Engineer: The target is a bacterial tRNA-specific adenosine deaminase.

Target sequence: MPIGAVVLSPDGTPLASARNAREELGDPTAHAEILALRAASKIYGDGWRLEGCTLAVTLEPCTMCAGALVMARVAKVVFGAWEPKTGAVGSLWDVVRDRRLSHRAEVVGGVLEAECAALLEDFFHGQRGNRTG

Starting binder: MPRRRRREEFEERAIRMGAEELREELEELEENLETDPLSPERRAILEVLIGEFQMAIFDVFASGGDEELMDALWRIIDILRRILRRR

Analyst: Every structure and outcome here is computed, not measured.

Engineer: What do Arg42Glu and Ala44Thr do? In the binder's second helix, Arg42 rests against the target's Val111 and Leu112, and Ala44 grazes its Leu8 and Ala56.

Analyst: The modelled interaction gets weaker. Glu42 keeps both neighbours and Thr44 meets Leu8, but the binder loses contact with target Pro14 and Ala5. Either substitution could be responsible.

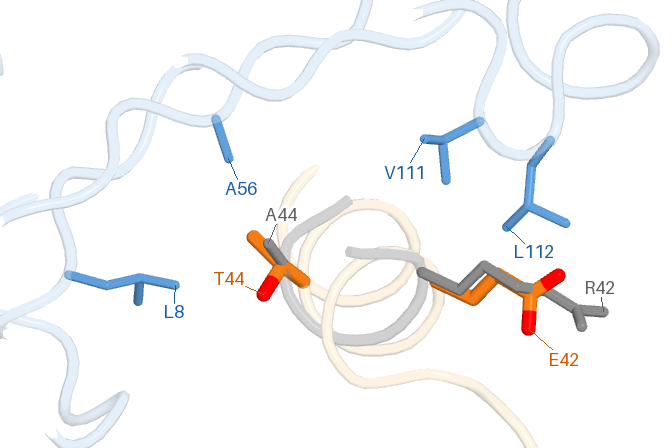
Arg42Glu and Ala44Thr near Leu8, Ala56, Val111 and Leu112, with old side chains gray, new ones orange and target residues blue. Here and below, any dashes link polar atoms that lie close in one sampled model; some don't hold up in repeat predictions, and the text doesn't count them.

Engineer: And Asp59Gln? Asp59, further along that helix, forms a salt bridge with target Arg19.

Analyst: Predicted binding is greatly reduced, and no reliable bound arrangement emerges. Glutamine is longer and uncharged, so the charge pair probably anchors this end of the helix.

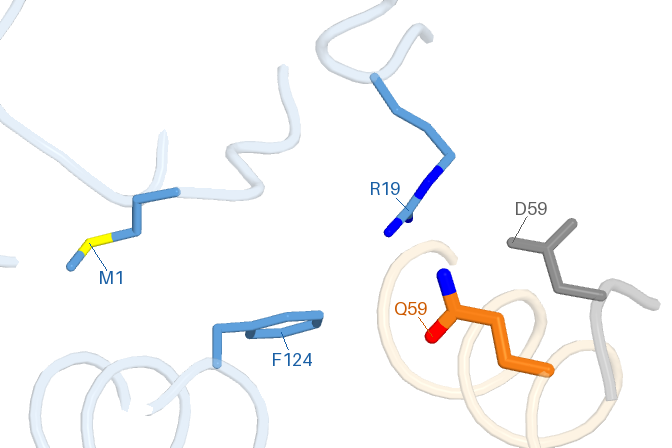
Asp59Gln with target Met1, Arg19 and Phe124.

Engineer: How about Ile45Leu, Met55Val and Asp71Arg? Ile45 sits against the target's Val78, Phe79, Val111 and Leu112, Met55 against its Arg19, and Asp71, in the third helix, has no lasting contact.

Analyst: This is expected to be a much weaker binder, and its placement is uncertain. Leucine may fit that hydrophobic patch less well, but the three effects cannot be separated.

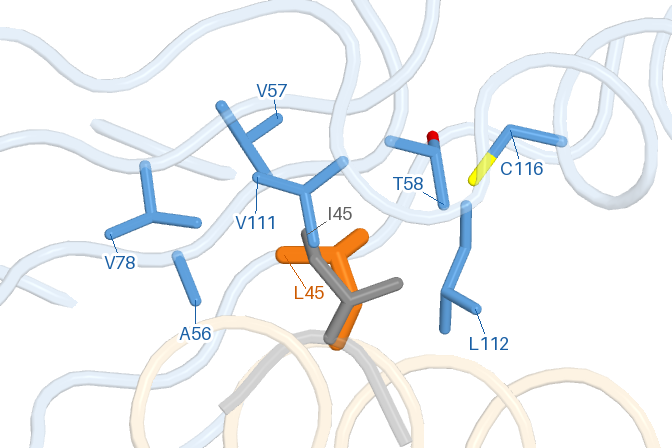
Ile45Leu with target Val78, Val111, Leu112 and nearby residues.

Engineer: What about Glu47Leu with Glu52Val? Glu47 touches target Pro14. Glu52 lies on the target's Ile3 and Gly4, hydrogen bonding to the Gly4 backbone and Thr58.

Analyst: Predicted binding is improved, and this becomes the working design. Leu47 stays on Pro14, while Val52 only brushes target Pro2, Gly4 and Leu119. Removing charge from a largely nonpolar surface may outweigh the lost hydrogen bonds, though neither substitution is tested alone.

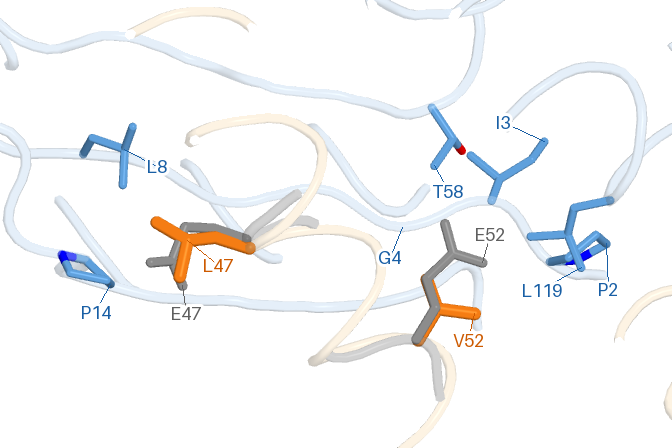
Glu47Leu and Glu52Val with target Pro2, Gly4, Pro14 and Thr58.

Engineer: What follows from Glu41Asp and Ile79Arg? Glu41 pairs with the target's Lys76 and touches its Val78, Val108 and Val111. Ile79, in the third helix, has no stable partner.

Analyst: The modelled interaction holds about level, so neither is kept. Asp41 preserves the salt bridge and valine contacts, which likely explains the tolerance, and Arg79 stays unengaged.

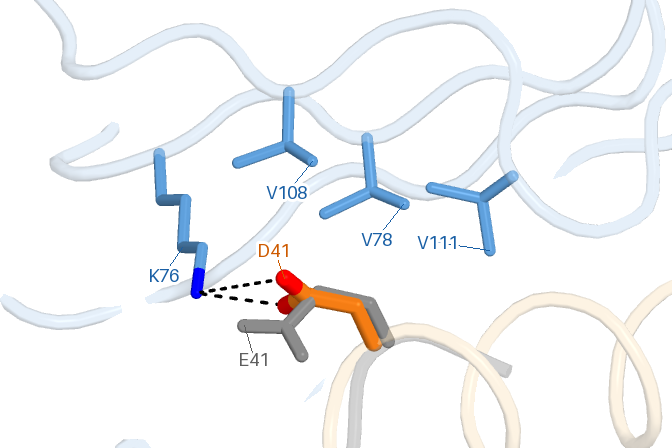
Glu41Asp with target Lys76, Val78, Val108 and Val111.

Engineer: And Val48Asn? Val48 nestles against the target's Gly4, Ala5, Val6 and Ala56.

Analyst: The modelled interaction gets far weaker. Asn48 hydrogen bonds to target Thr58 and the backbone of Gly4 and Ala5, but loses Ala56. Those bonds probably cannot repay the cost of burying a polar amide in place of valine.

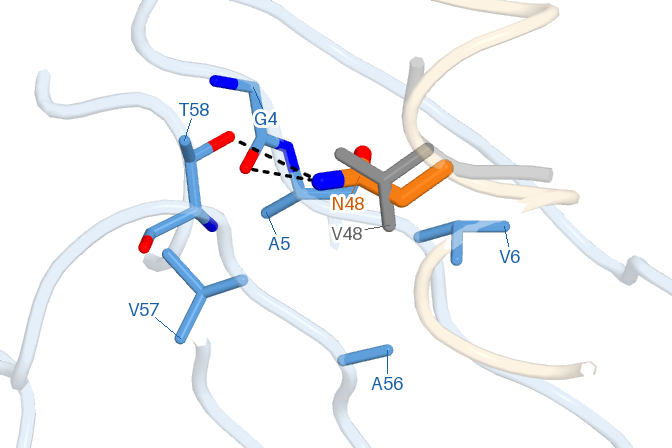
Val48Asn with target Gly4, Ala5, Val6, Ala56 and Thr58.

Engineer: Take Arg42Ala with Phe53Leu. Arg42 lies on target Val111 and Leu112, and Phe53 on target Leu119.

Analyst: Predicted binding is essentially unchanged, and the working design stays. Both positions lose most or all of their contact, but the binder shifts and its Ile76 and Ile79 reach Leu119, perhaps compensating.

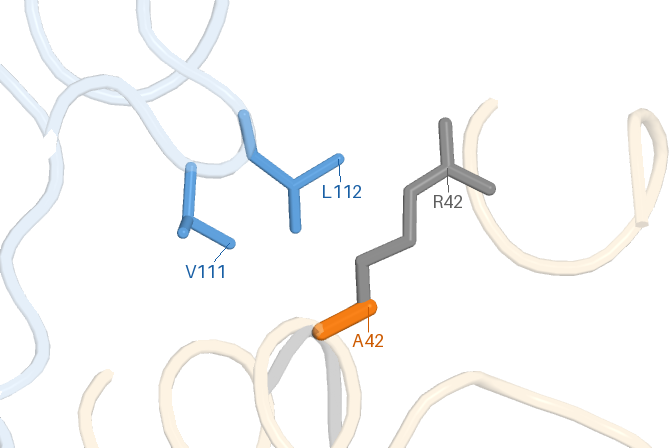
Arg42Ala with target Val111 and Leu112.

Engineer: What of Glu25His, Arg42Ser and Val48Tyr? Glu25, in the first helix, is near the like-charged target Glu115. Arg42 covers target Val111 and Leu112, and Val48 the hollow around target Gly4 and Val6.

Analyst: Predicted binding drops sharply, with no dependable pose. Tyrosine may be too bulky for that hollow, although the other substitutions could contribute.

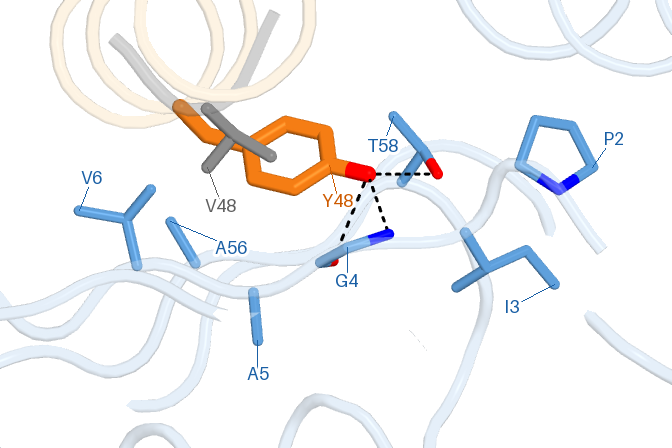
Val48Tyr with target Gly4, Ala5, Val6 and Ala56.

Engineer: And Ala56Gln in the binder, where the alanine just reaches target Arg19?

Analyst: Expected binding stays much the same, so it is not adopted. Gln56 only skims target Met1 and Arg19, suggesting an edge position with room to spare.

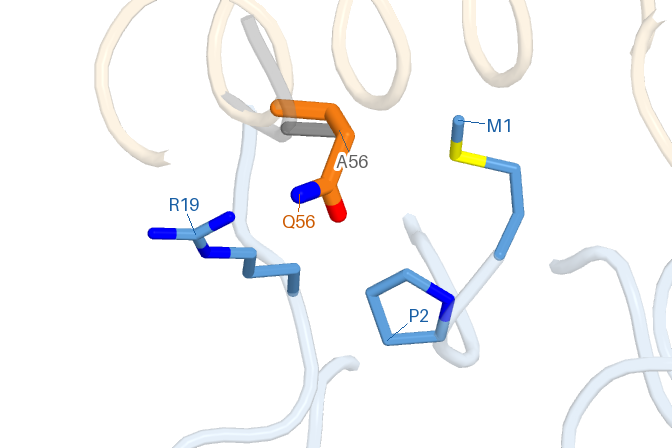
Ala56Gln with target Met1, Pro2 and Arg19.

Engineer: How do Ala14Phe, Glu41Leu and Met55Asp fare? Ala14, in the first helix, grazes target Asp122 and Phe123. Glu41 bridges to target Lys76, and Met55 leans on target Ala18 and Arg19.

Analyst: The result is expected to be a weaker binder. The pose shifts, with Phe14 against Phe123 and Asp55 touching Arg19 without a salt bridge. Leu41 keeps the target valines but loses Lys76, one plausible cause.

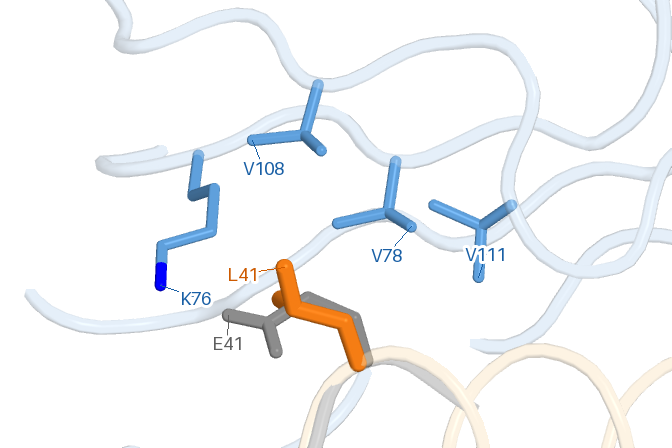
Glu41Leu with target Lys76, Val78, Val108 and Val111.

Engineer: What about Met17Asp and Val52Thr? Met17 has no consistent contact, and Val52 lightly touches target Pro2, Gly4 and Leu119.

Analyst: There is little change in predicted binding, and neither is retained. Asp17 remains unengaged, while Thr52 still brushes Pro2 and Gly4, probably because it resembles valine in shape.

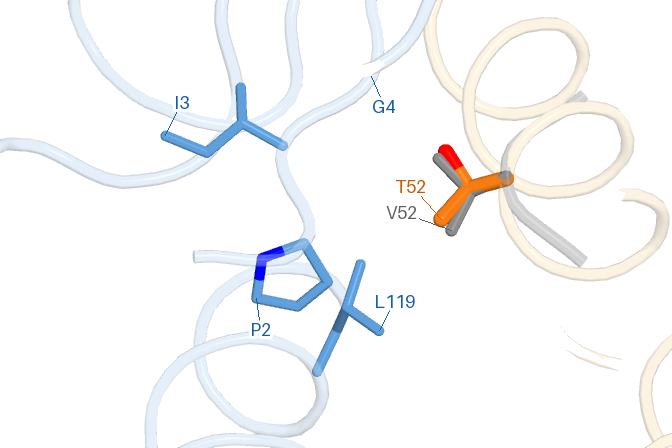
Val52Thr with target Pro2, Ile3, Gly4 and Leu119.

Engineer: And Ile76Met? This third-helix residue has no regular target contact in the working design.

Analyst: The modelled interaction is about as strong as before, so isoleucine stays. Methionine finds no partner either, which likely explains it.

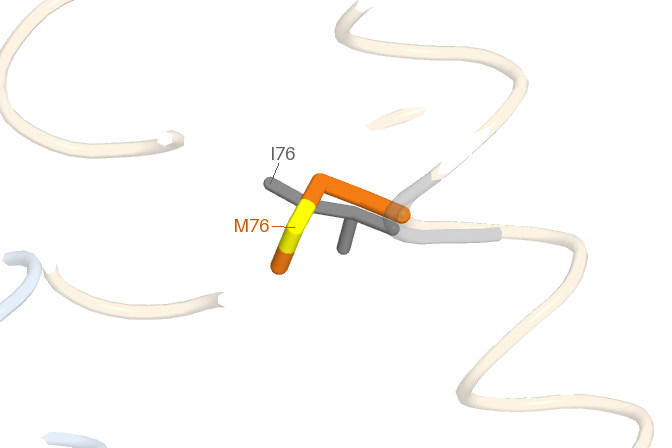
Ile76Met, with no target residue close enough to draw.

Engineer: Consider Gly18Asn with Glu21Ala, in the first helix. Gly18 grazes target Asp122, and Glu21 puts its negative charge near that same residue.

Analyst: Predicted binding is about unchanged, and both are set aside. Neither new residue engages the target, and the binder shifts, taking its Leu29 off target Leu112. That may offset any relief from repulsion.

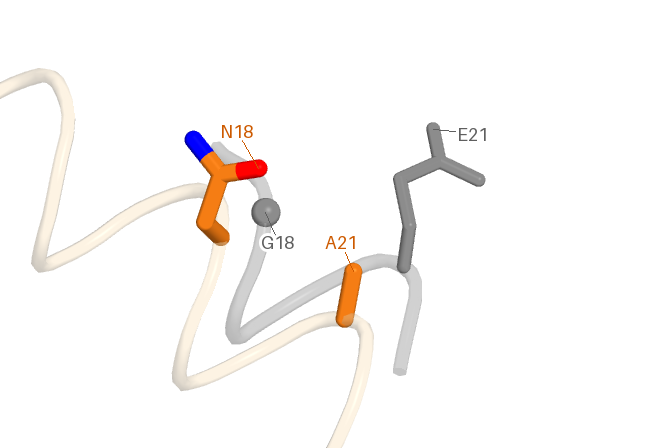
Gly18Asn and Glu21Ala, with the old binder laid onto the new pose and no target residue close enough to draw.

Engineer: What do Arg4Asn, Met55Gly and Ile79Arg give? Only Met55 has steady contacts, with target Ala18 and Arg19.

Analyst: The modelled interaction gets stronger, and all three enter the working design. Gly55 makes a backbone hydrogen bond to Arg19, and binder Met17 and Gly18 engage target Asp122. Asn4 and Arg79 stay unengaged. Losing the side chain at 55 may allow a closer approach, but that effect is not isolated.

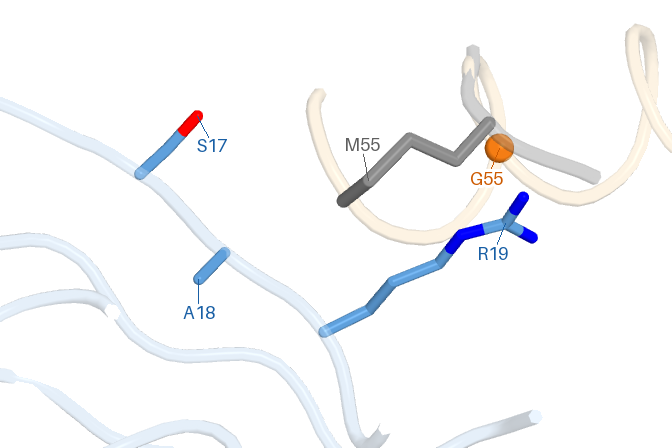
Met55Gly with target Ser17, Ala18 and Arg19.

Engineer: And Glu21Arg? Glu21 still sits near the target's acidic Asp122.

Analyst: This is expected to be a stronger binder, and it becomes the working design. Arg21 forms salt bridges with target Glu121 and Asp122, and lies against Ala118, hydrogen bonding to its backbone. Turning repulsion into attraction probably outweighs the loss of Gly18's hydrogen bond.

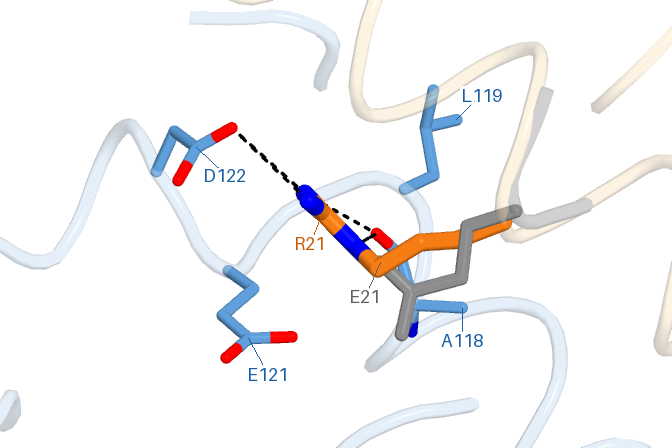
Glu21Arg with target Ala118, Leu119, Glu121 and Asp122.

Engineer: How about Glu31Arg with Glu41Asp? Glu31, in the first helix, has no steady partner. Glu41 holds target Lys76, Val78, Val108 and Val111.

Analyst: Predicted binding is reduced. Arg31 makes no lasting contact, and Asp41 keeps its salt bridge but loses Val108. The binder shifts, and Arg21 no longer rests on target Ala118. Since Asp41 is tolerated in the earlier design, Arg31 or the changed context may be responsible.

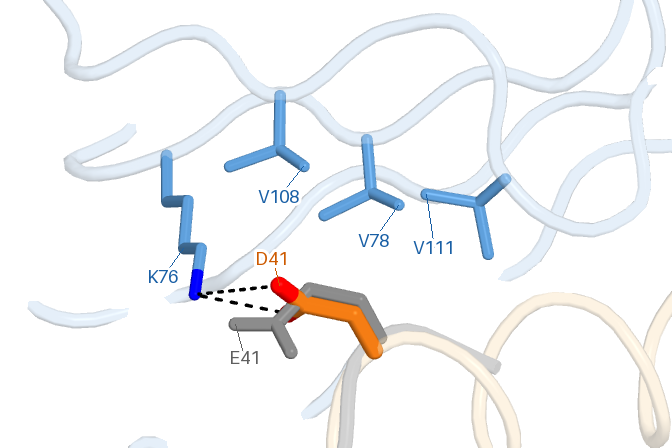
Glu41Asp with target Lys76, Val78, Val108 and Val111.

Engineer: And Arg42Leu on its own, where the arginine lies across target Val111 and Leu112?

Analyst: The modelled interaction gets weaker. Leu42 keeps both contacts, while binder Arg21 loses its bridge to target Glu121 and Met17 leaves target Asp122. The local contacts do not explain those distant losses.

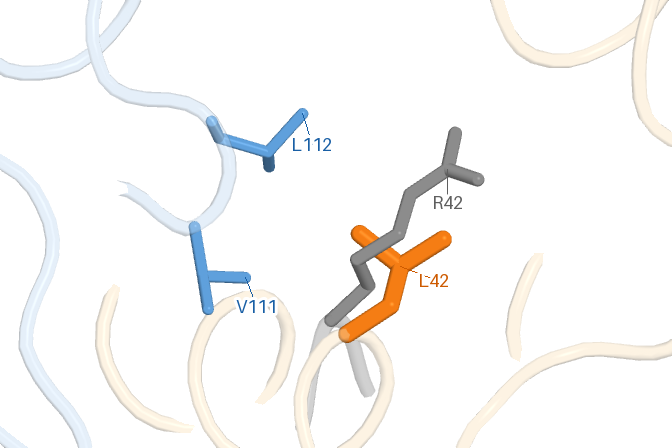
Arg42Leu with target Val111 and Leu112.

Engineer: Which design is best overall, and what does this target want?

Analyst: The best carries Arg4Asn, Glu21Arg, Glu47Leu, Glu52Val, Met55Gly and Ile79Arg, and is predicted to bind far better than the start.

Final binder: MPRNRRREEFEERAIRMGAERLREELEELEENLETDPLSPERRAILLVLIGVFQGAIFDVFASGGDEELMDALWRIIDRLRRILRRR

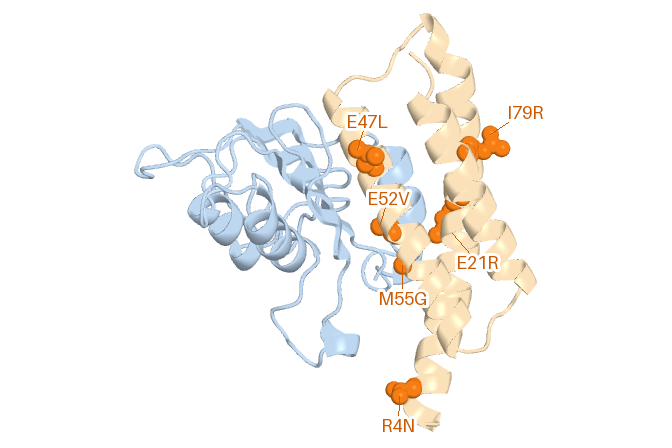
The final complex, with the target pale blue, the binder pale orange and side chains that differ from the start as orange spheres.

Analyst: The predictions favor a nonpolar core on the binder's second helix: a compact Val48 against target Gly4, Ala5, Val6 and Ala56, and Ile45 against Val78, Phe79, Val111 and Leu112. Leu46 and Phe53 add contacts with target Leu112 and Leu119.

Around that core they favor complementary charges: Asp59 for target Arg19, an acid at 41 for target Lys76, and Arg21 for target Glu121 and Asp122. Leu47, a small uncharged residue at 52 and Gly55 appear helpful, though only tested in combinations.

The predictions argue against a polar, and probably a bulky, side chain at 48, against neutralizing Asp59, and against leucine in place of Arg42. Extra hydrogen bonds or a more hydrophobic side chain do not by themselves ensure a stronger modelled interaction.